# Side-chain replacements in a minibinder against a bacterial ThiS family protein

The target was a bacterial protein of the ThiS family.

Target sequence: MPRITFTPHLRKHLRCDDQVVAGRTVREILDVLFAANPPLRGYLVDDQGRLRQHVAIFVGNTMIADRILQSDPVPDGGEVYIFQALSGG

Starting binder, 68 residues: GLSEEEEEEVLEYIRQLQEALMEGNKGRRFMIDGKPLPPDEFVRQIKEKYNLNEELQEELDMYKKILQ

In silico complex, binder last:
Amino acid sequence: MPRITFTPHLRKHLRCDDQVVAGRTVREILDVLFAANPPLRGYLVDDQGRLRQHVAIFVGNTMIADRILQSDPVPDGGEVYIFQALSGG
Amino acid sequence: GLSEEEEEEVLEYIRQLQEALMEGNKGRRFMIDGKPLPPDEFVRQIKEKYNLNEELQEELDMYKKILQ
Repeated sequence: MPRITFTPHLRKHLRCDDQVVAGRTVREILDVLFAANPPLRGYLVDDQGRLRQHVAIFVGNTMIADRILQSDPVPDGGEVYIFQALSGG
Repeated sequence: GLSEEEEEEVLEYIRQLQEALMEGNKGRRFMIDGKPLPPDEFVRQIKEKYNLNEELQEELDMYKKILQ
């Protein structure tokens, strides 16, 4: 199962911890996360489900390519990193 | 902790790391005190120079890990 790592700011503000989540694509993982923590959805995606511009998701050391549907594959035991880029406030 | 000035310096170093990640520039060097450093040495020197809390240390380690 993939391991999900958030920056400390996201963990603290949204009360989401690093966790192991079932899913074969980034979108499958995000749907599990959003179901467990609905406020997280608005921080990561817009109302059309597209990844917000200042949000980054990495599978291993590769940034995801599909920001619209997050269809990028995640290998079993893969690492997923989620953070918001620092921009003014 | 960090002074206000030190906090701004650390935030600027974090911006360098995030910028490299967002641009996909794995060969980027990171500047501290006018010296270009690879990601592991850059993070190590930030940790030596500043009295960072555990959360900031973890964040820097995450960026370093992705950049390797």

The target's site centered on strands carrying Thr5, Phe6, Thr7, Phe58, Tyr81 and Phe83. It was bordered by a helix bearing Pro8, Arg11 and Lys12, and by the stretch from Gln84 to Leu86. The binder met this surface with its first and third helices.

All complexes were modeled, and the outcomes drawn from them were predictions rather than measurements. Each step was built on the running best and compared with it, and only improvements were carried forward.

## Step 1: Isoleucine in place of Gln18, histidine in place of Met62

In the binder's first helix, Gln18 hydrogen-bonded to the backbone of target Gln84 and Leu86. In its third, Met62 lay against target Thr5, Thr7, Tyr81 and Phe83. Replacing both was predicted to diminish binding sharply. No reliable bound arrangement emerged. Isoleucine cannot make those hydrogen bonds, and histidine may have been too polar, but their effects were not separated.

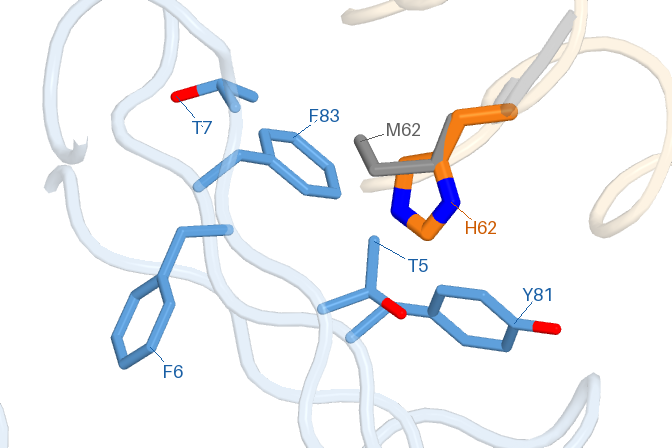
Histidine (orange) in place of binder Met62 (gray), overlaid on the earlier pose, with target Thr5, Thr7, Tyr81 and Phe83 (blue). The close-ups each come from a single predicted structure, whose polar contacts are dashed; the discussion ignores those that don't recur across predictions.

## Step 2: Tyrosine in place of Glu59, tryptophan in place of Lys65

On the binder's third helix, Glu59 rested on target Pro8, while Lys65 grazed target Tyr81. The two aromatic replacements were computed to be strongly unfavorable. The binder could not be placed with confidence, perhaps because one or both rings crowded the interface.

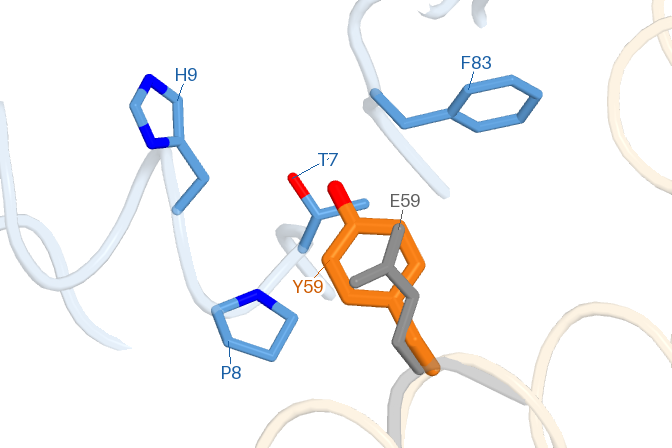
Tyrosine in place of binder Glu59, overlaid on the earlier pose, with target Thr7, Pro8, His9 and Phe83.

## Step 3: Tyrosine in place of Met62

Binder Met62 spanned target Thr5, Thr7, Tyr81 and Phe83. Tyrosine there was predicted to diminish binding. Its ring kept target Tyr81 but left the other three, meeting target Phe58 and hydrogen-bonding to the Gly60 backbone. The hydroxyl's need for a polar partner may have drawn it off the patch that methionine covered.

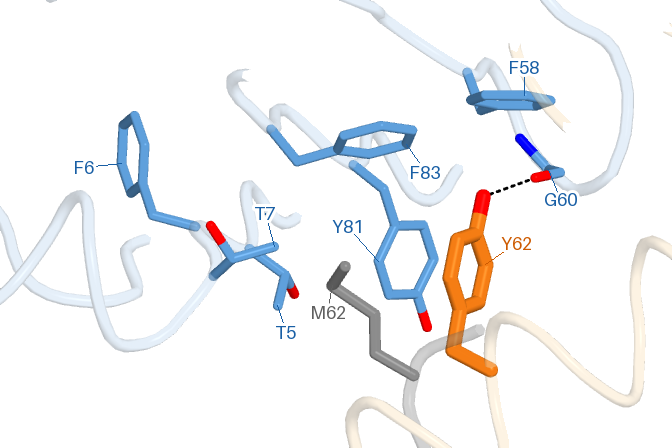
Tyrosine in place of binder Met62, with target Thr5, Thr7, Phe58, Gly60, Tyr81 and Phe83.

## Step 4: Threonine in place of Tyr63, arginine in place of Lys65

Binder Tyr63, in the third helix, leaned on target Phe83, and Lys65 only brushed target Tyr81. Their replacement was computed to be highly unfavorable, and the modeled placement was uncertain. Losing the aromatic contact was a plausible cause, though arginine may have contributed.

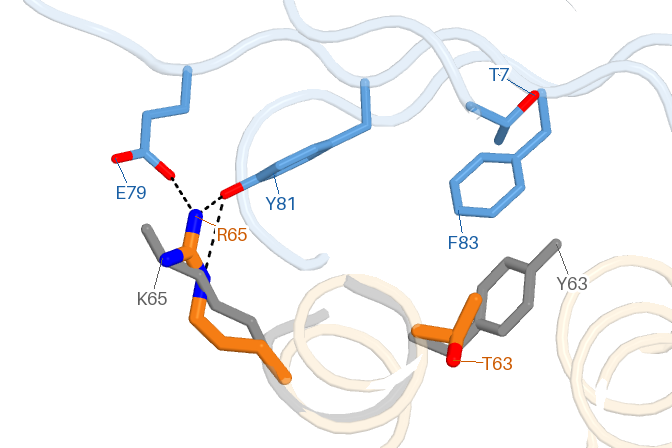
Threonine and arginine in place of binder Tyr63 and Lys65, with target Thr7, Glu79, Tyr81 and Phe83.

## Step 5: Phenylalanine in place of Met62

The binder's flexible Met62 still covered target Thr5, Thr7, Tyr81 and Phe83. Phenylalanine was predicted to boost binding greatly, and this design became the running best. The ring kept all four contacts and added target Phe6, while binder Glu58 reached target Pro8. A flat, rigid, nonpolar side chain probably filled this patch better, without tyrosine's hydroxyl to satisfy.

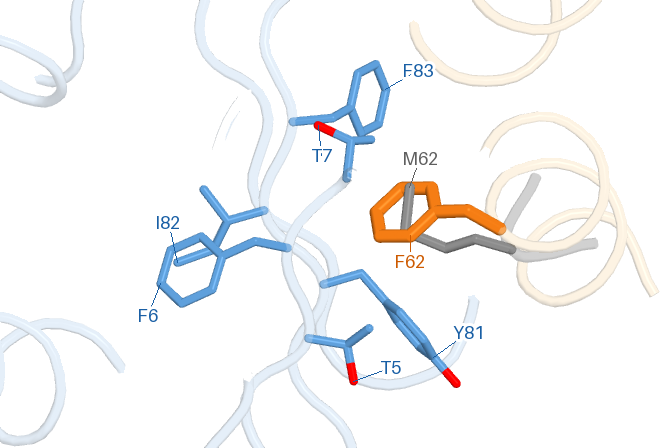
Phenylalanine in place of binder Met62, with target Thr5, Phe6, Thr7, Tyr81 and Phe83.

## Step 6: Asparagine in place of Leu21, leucine in place of Glu59

Binder Leu21, in the first helix, sat against target Phe58 and Phe83, and Glu59 against target Pro8. Together the replacements were computed to be very unfavorable. No dependable complex was obtained. A polar amide likely suited the two target rings poorly, but removing the glutamate could also have been responsible.

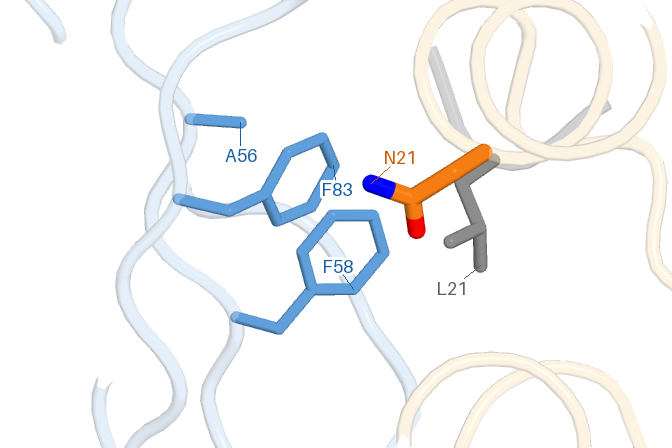
Asparagine in place of binder Leu21, overlaid on the earlier pose, with target Ala56, Phe58 and Phe83.

## Step 7: Glutamine in place of Arg28, methionine in place of Phe62

Arg28, in a binder loop, had no lasting target contact, whereas Phe62 covered the central strands. This pair of replacements was predicted to diminish binding greatly. Gln28 found no steady partner either, and methionine reached only target Thr7, Tyr81 and Phe83. Given step 5, loss of the ring was the likelier cause.

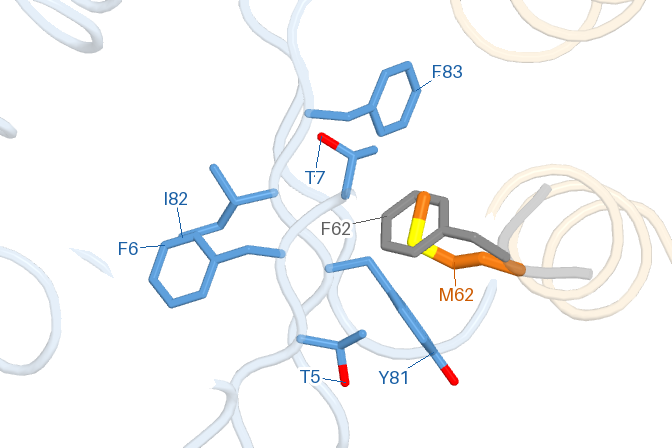
Methionine in place of binder Phe62, with target Thr5, Phe6, Thr7, Tyr81 and Phe83.

## Step 8: Leucine in place of both Met22 and Lys26

Met22, in the binder's first helix, touched target Ala56 and Phe83, while Lys26, in the following loop, skimmed target Asn61. The two leucines were computed to be favorable and joined the running best. Leu22 kept only target Phe83, and Leu26 settled against target Asn61. Closer packing by the loop may have helped, although neither replacement was tested alone.

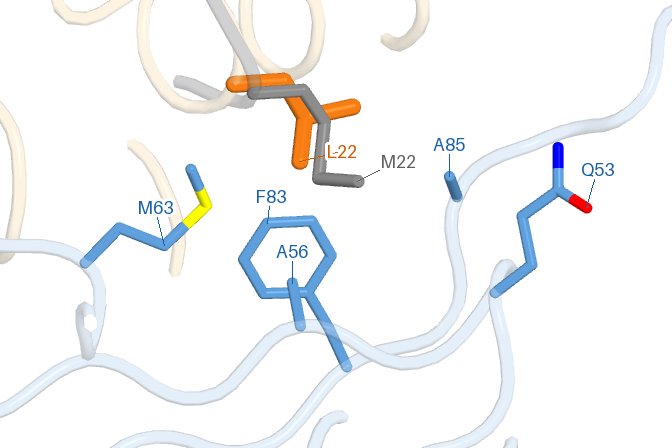
Leucine in place of binder Met22, with target Gln53, Ala56, Met63, Phe83 and Ala85.

## Step 9: Asparagine in place of Gln18, tryptophan in place of Glu59

Binder Gln18 held the backbone of target Gln84 and Leu86, and Glu59 met target Pro8. The replacements were predicted to diminish binding severely. The shorter Asn18 kept only the Leu86 hydrogen bond, while Trp59 bonded to the target's Gln84 backbone and lay against its Phe83 and Leu86. The binder shifted, losing the salt bridge from its Glu58 to target Arg11, possibly to accommodate the bulky indole.

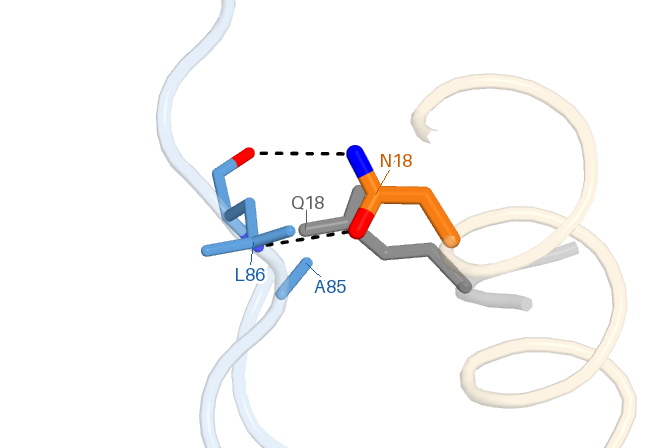
Asparagine in place of binder Gln18, with the old binder overlaid on the new pose beside target Ala85 and Leu86.

## Step 10: Serine in place of Arg15, tryptophan in place of Phe62

Arg15, in the binder's first helix, lightly touched the target's tail from Leu86 to Gly89, and Phe62 occupied the central patch. Replacing them was computed to be strongly unfavorable. Ser15 made no steady contact. Trp62 added target Pro8, Ile82 and a hydrogen bond to the Phe6 backbone, but binder Gln18 lost both of its bonds to the target backbone. Either the larger ring or the missing arginine may have unsettled that anchor.

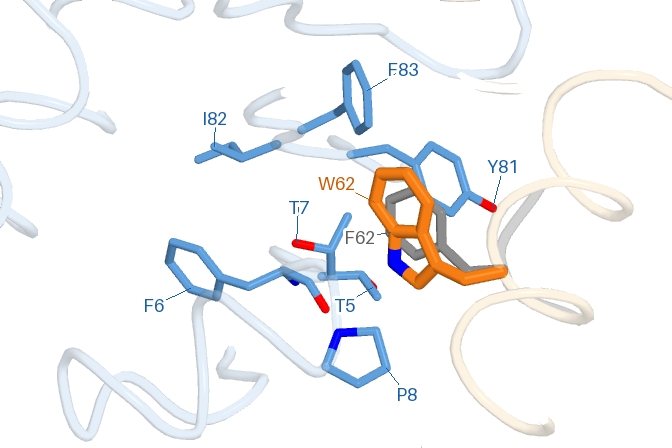
Tryptophan in place of binder Phe62, with target Thr5 through Pro8 and Tyr81 through Phe83.

## Step 11: Valine in place of Glu59

Binder Glu59 touched only target Pro8. Valine there was predicted to diminish binding markedly. It still met Pro8, while binder Leu21 lost target Phe83, binder Ile66 gained it, and binder Tyr63 lost target Thr7. These small changes did not clearly explain the result; glutamate's charge or valine's poor fit in helices may have mattered.

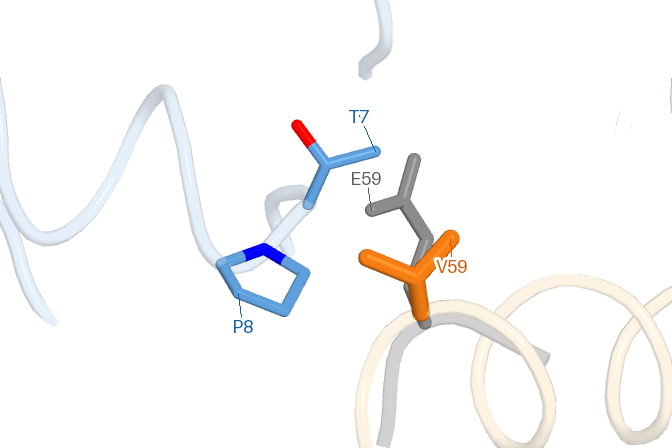
Valine in place of binder Glu59, with target Thr7 and Pro8.

## Step 12: Valine in place of Leu26, aspartate in place of Glu55

Binder Leu26 contacted target Asn61, and Glu55, early in the third helix, contacted target Pro8. Shortening both was computed to be roughly neutral, so the running best stood. Asp55 formed a salt bridge with target Lys12, but Val26 lost steady contact and binder Glu58 came near the like-charged target Asp18. Gains and losses may have canceled.

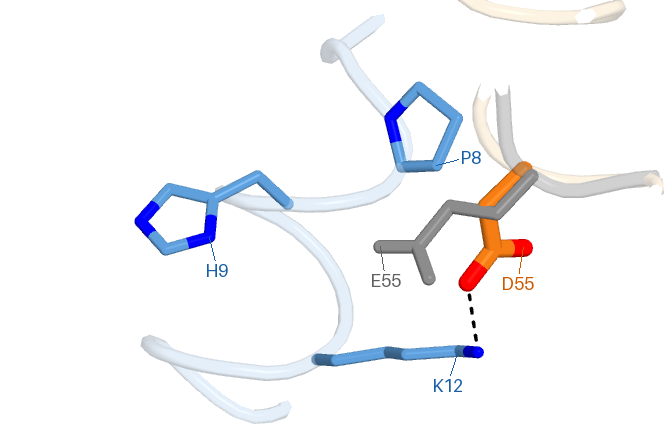
Aspartate in place of binder Glu55, with target Pro8, His9 and Lys12.

## Step 13: Aspartate in place of Glu55, phenylalanine in place of Leu67

Binder Glu55 rested on target Pro8, while Leu67, at the far end of the same helix, had no consistent target contact. This combination was predicted to boost binding and became the running best. Asp55 lay against target Pro8 and Lys12, forming a salt bridge with the lysine, and Phe67 found no steady partner. The charge pairing probably helped, but an indirect effect of Phe67 could not be excluded.

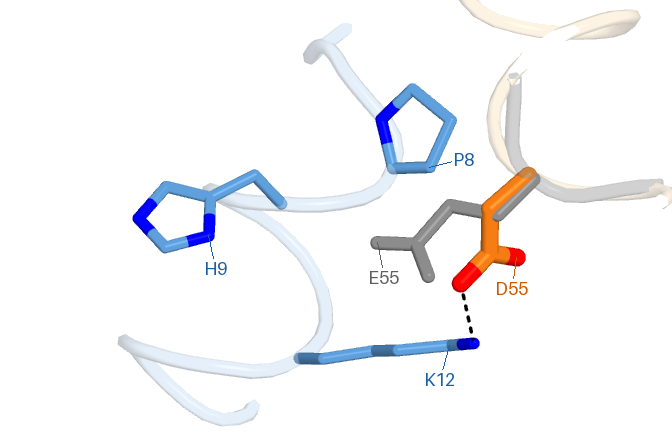
Aspartate in place of binder Glu55, beside target Pro8, His9 and Lys12.

## Step 14: Tyrosine in place of Gln18

Binder Gln18 touched target Phe83 and Ala85 and hydrogen-bonded to the neighboring backbone. Tyrosine was computed to be highly unfavorable, leaving no trustworthy bound model. Its bulky ring presumably could not stand in for an amide that both donates and accepts hydrogen bonds at the required reach.

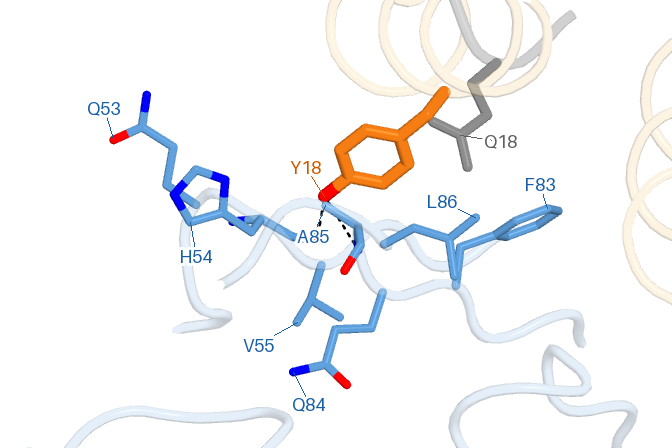
Tyrosine in place of binder Gln18, with target Gln53 through Val55 and Phe83 through Leu86.

## Step 15: Phenylalanine in place of Lys65, valine in place of Ile66

Binder Lys65 now lay against target Tyr81, and its neighbor Ile66 against target Phe58, Tyr81 and Phe83. The replacements were predicted to diminish binding sharply. Phe65 kept its predecessor's contact, but Val66 reached only target Phe58, and binder Gln18 lost its bond to target Gln84. Thinner packing against the aromatic cluster was a likely contributor, though it was not isolated.

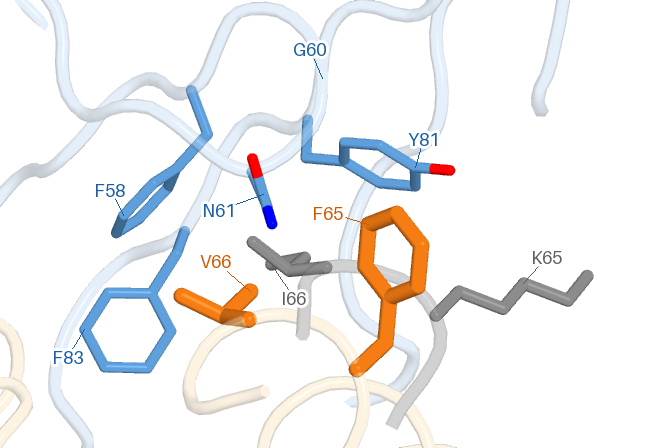
Phenylalanine and valine in place of binder Lys65 and Ile66, with target Phe58, Asn61, Tyr81 and Phe83.

## Step 16: Phenylalanine in place of Leu11, tyrosine in place of Asp55

Leu11, in the binder's first helix, grazed target Leu86, and Asp55 paired with target Lys12. The two replacements were computed to be unfavorable. Phe11 remained peripheral, while Tyr55 met target Pro8 and His9 but gave up the salt bridge, which may explain the decline.

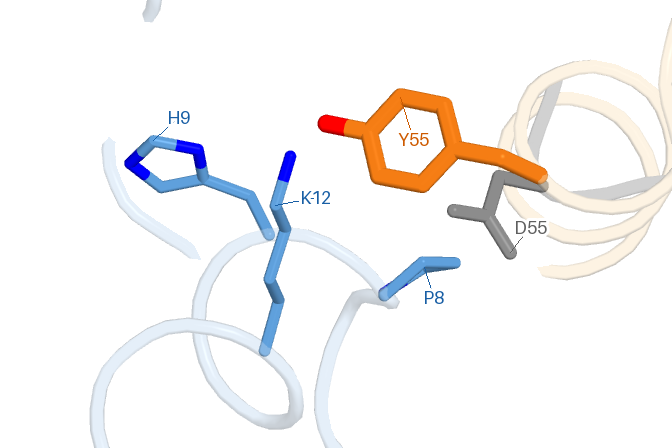
Tyrosine in place of binder Asp55, with target Pro8, His9 and Lys12.

## The final design and what the target wants

The best design came from step 13 and carried Leu22, Leu26, Asp55, Phe62 and Phe67. It was predicted to bind far better than the start, with a confidently modeled interface.

Final sequence: GLSEEEEEEVLEYIRQLQEALLEGNLGRRFMIDGKPLPPDEFVRQIKEKYNLNEDLQEELDFYKKIFQ

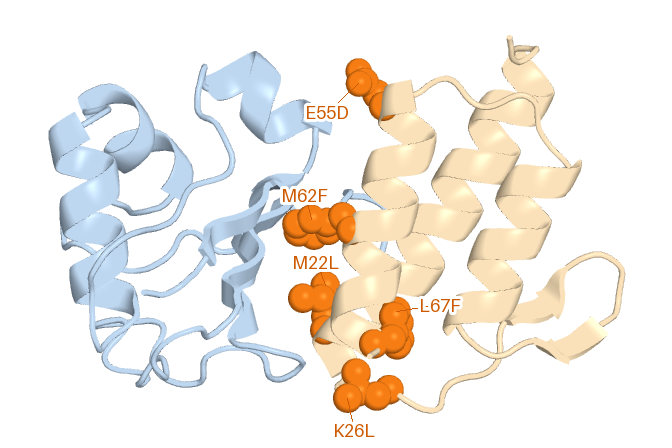
The final complex, with the target pale blue, the binder pale orange and side chains differing from the start as orange spheres.

The predictions favored phenylalanine at binder position 62, over target Thr5, Phe6, Thr7, Tyr81 and Phe83, and glutamine at position 18, bonded to the backbone of target Gln84 and Leu86. They also favored keeping binder Glu59 beside target Pro8, for less obvious reasons. Paired replacements suggested keeping binder Leu21, Tyr63 and Ile66 against the target's aromatic cluster, leucines at positions 22 and 26, and an acid at position 55 facing target Lys12.

The predictions disfavored methionine or tyrosine at binder position 62, and every design that replaced Gln18 or Glu59. Extra bulk was no guarantee of improvement: the design carrying Trp62 reached more of the target from that position, yet lost the glutamine's hydrogen bonds and was predicted to bind far worse.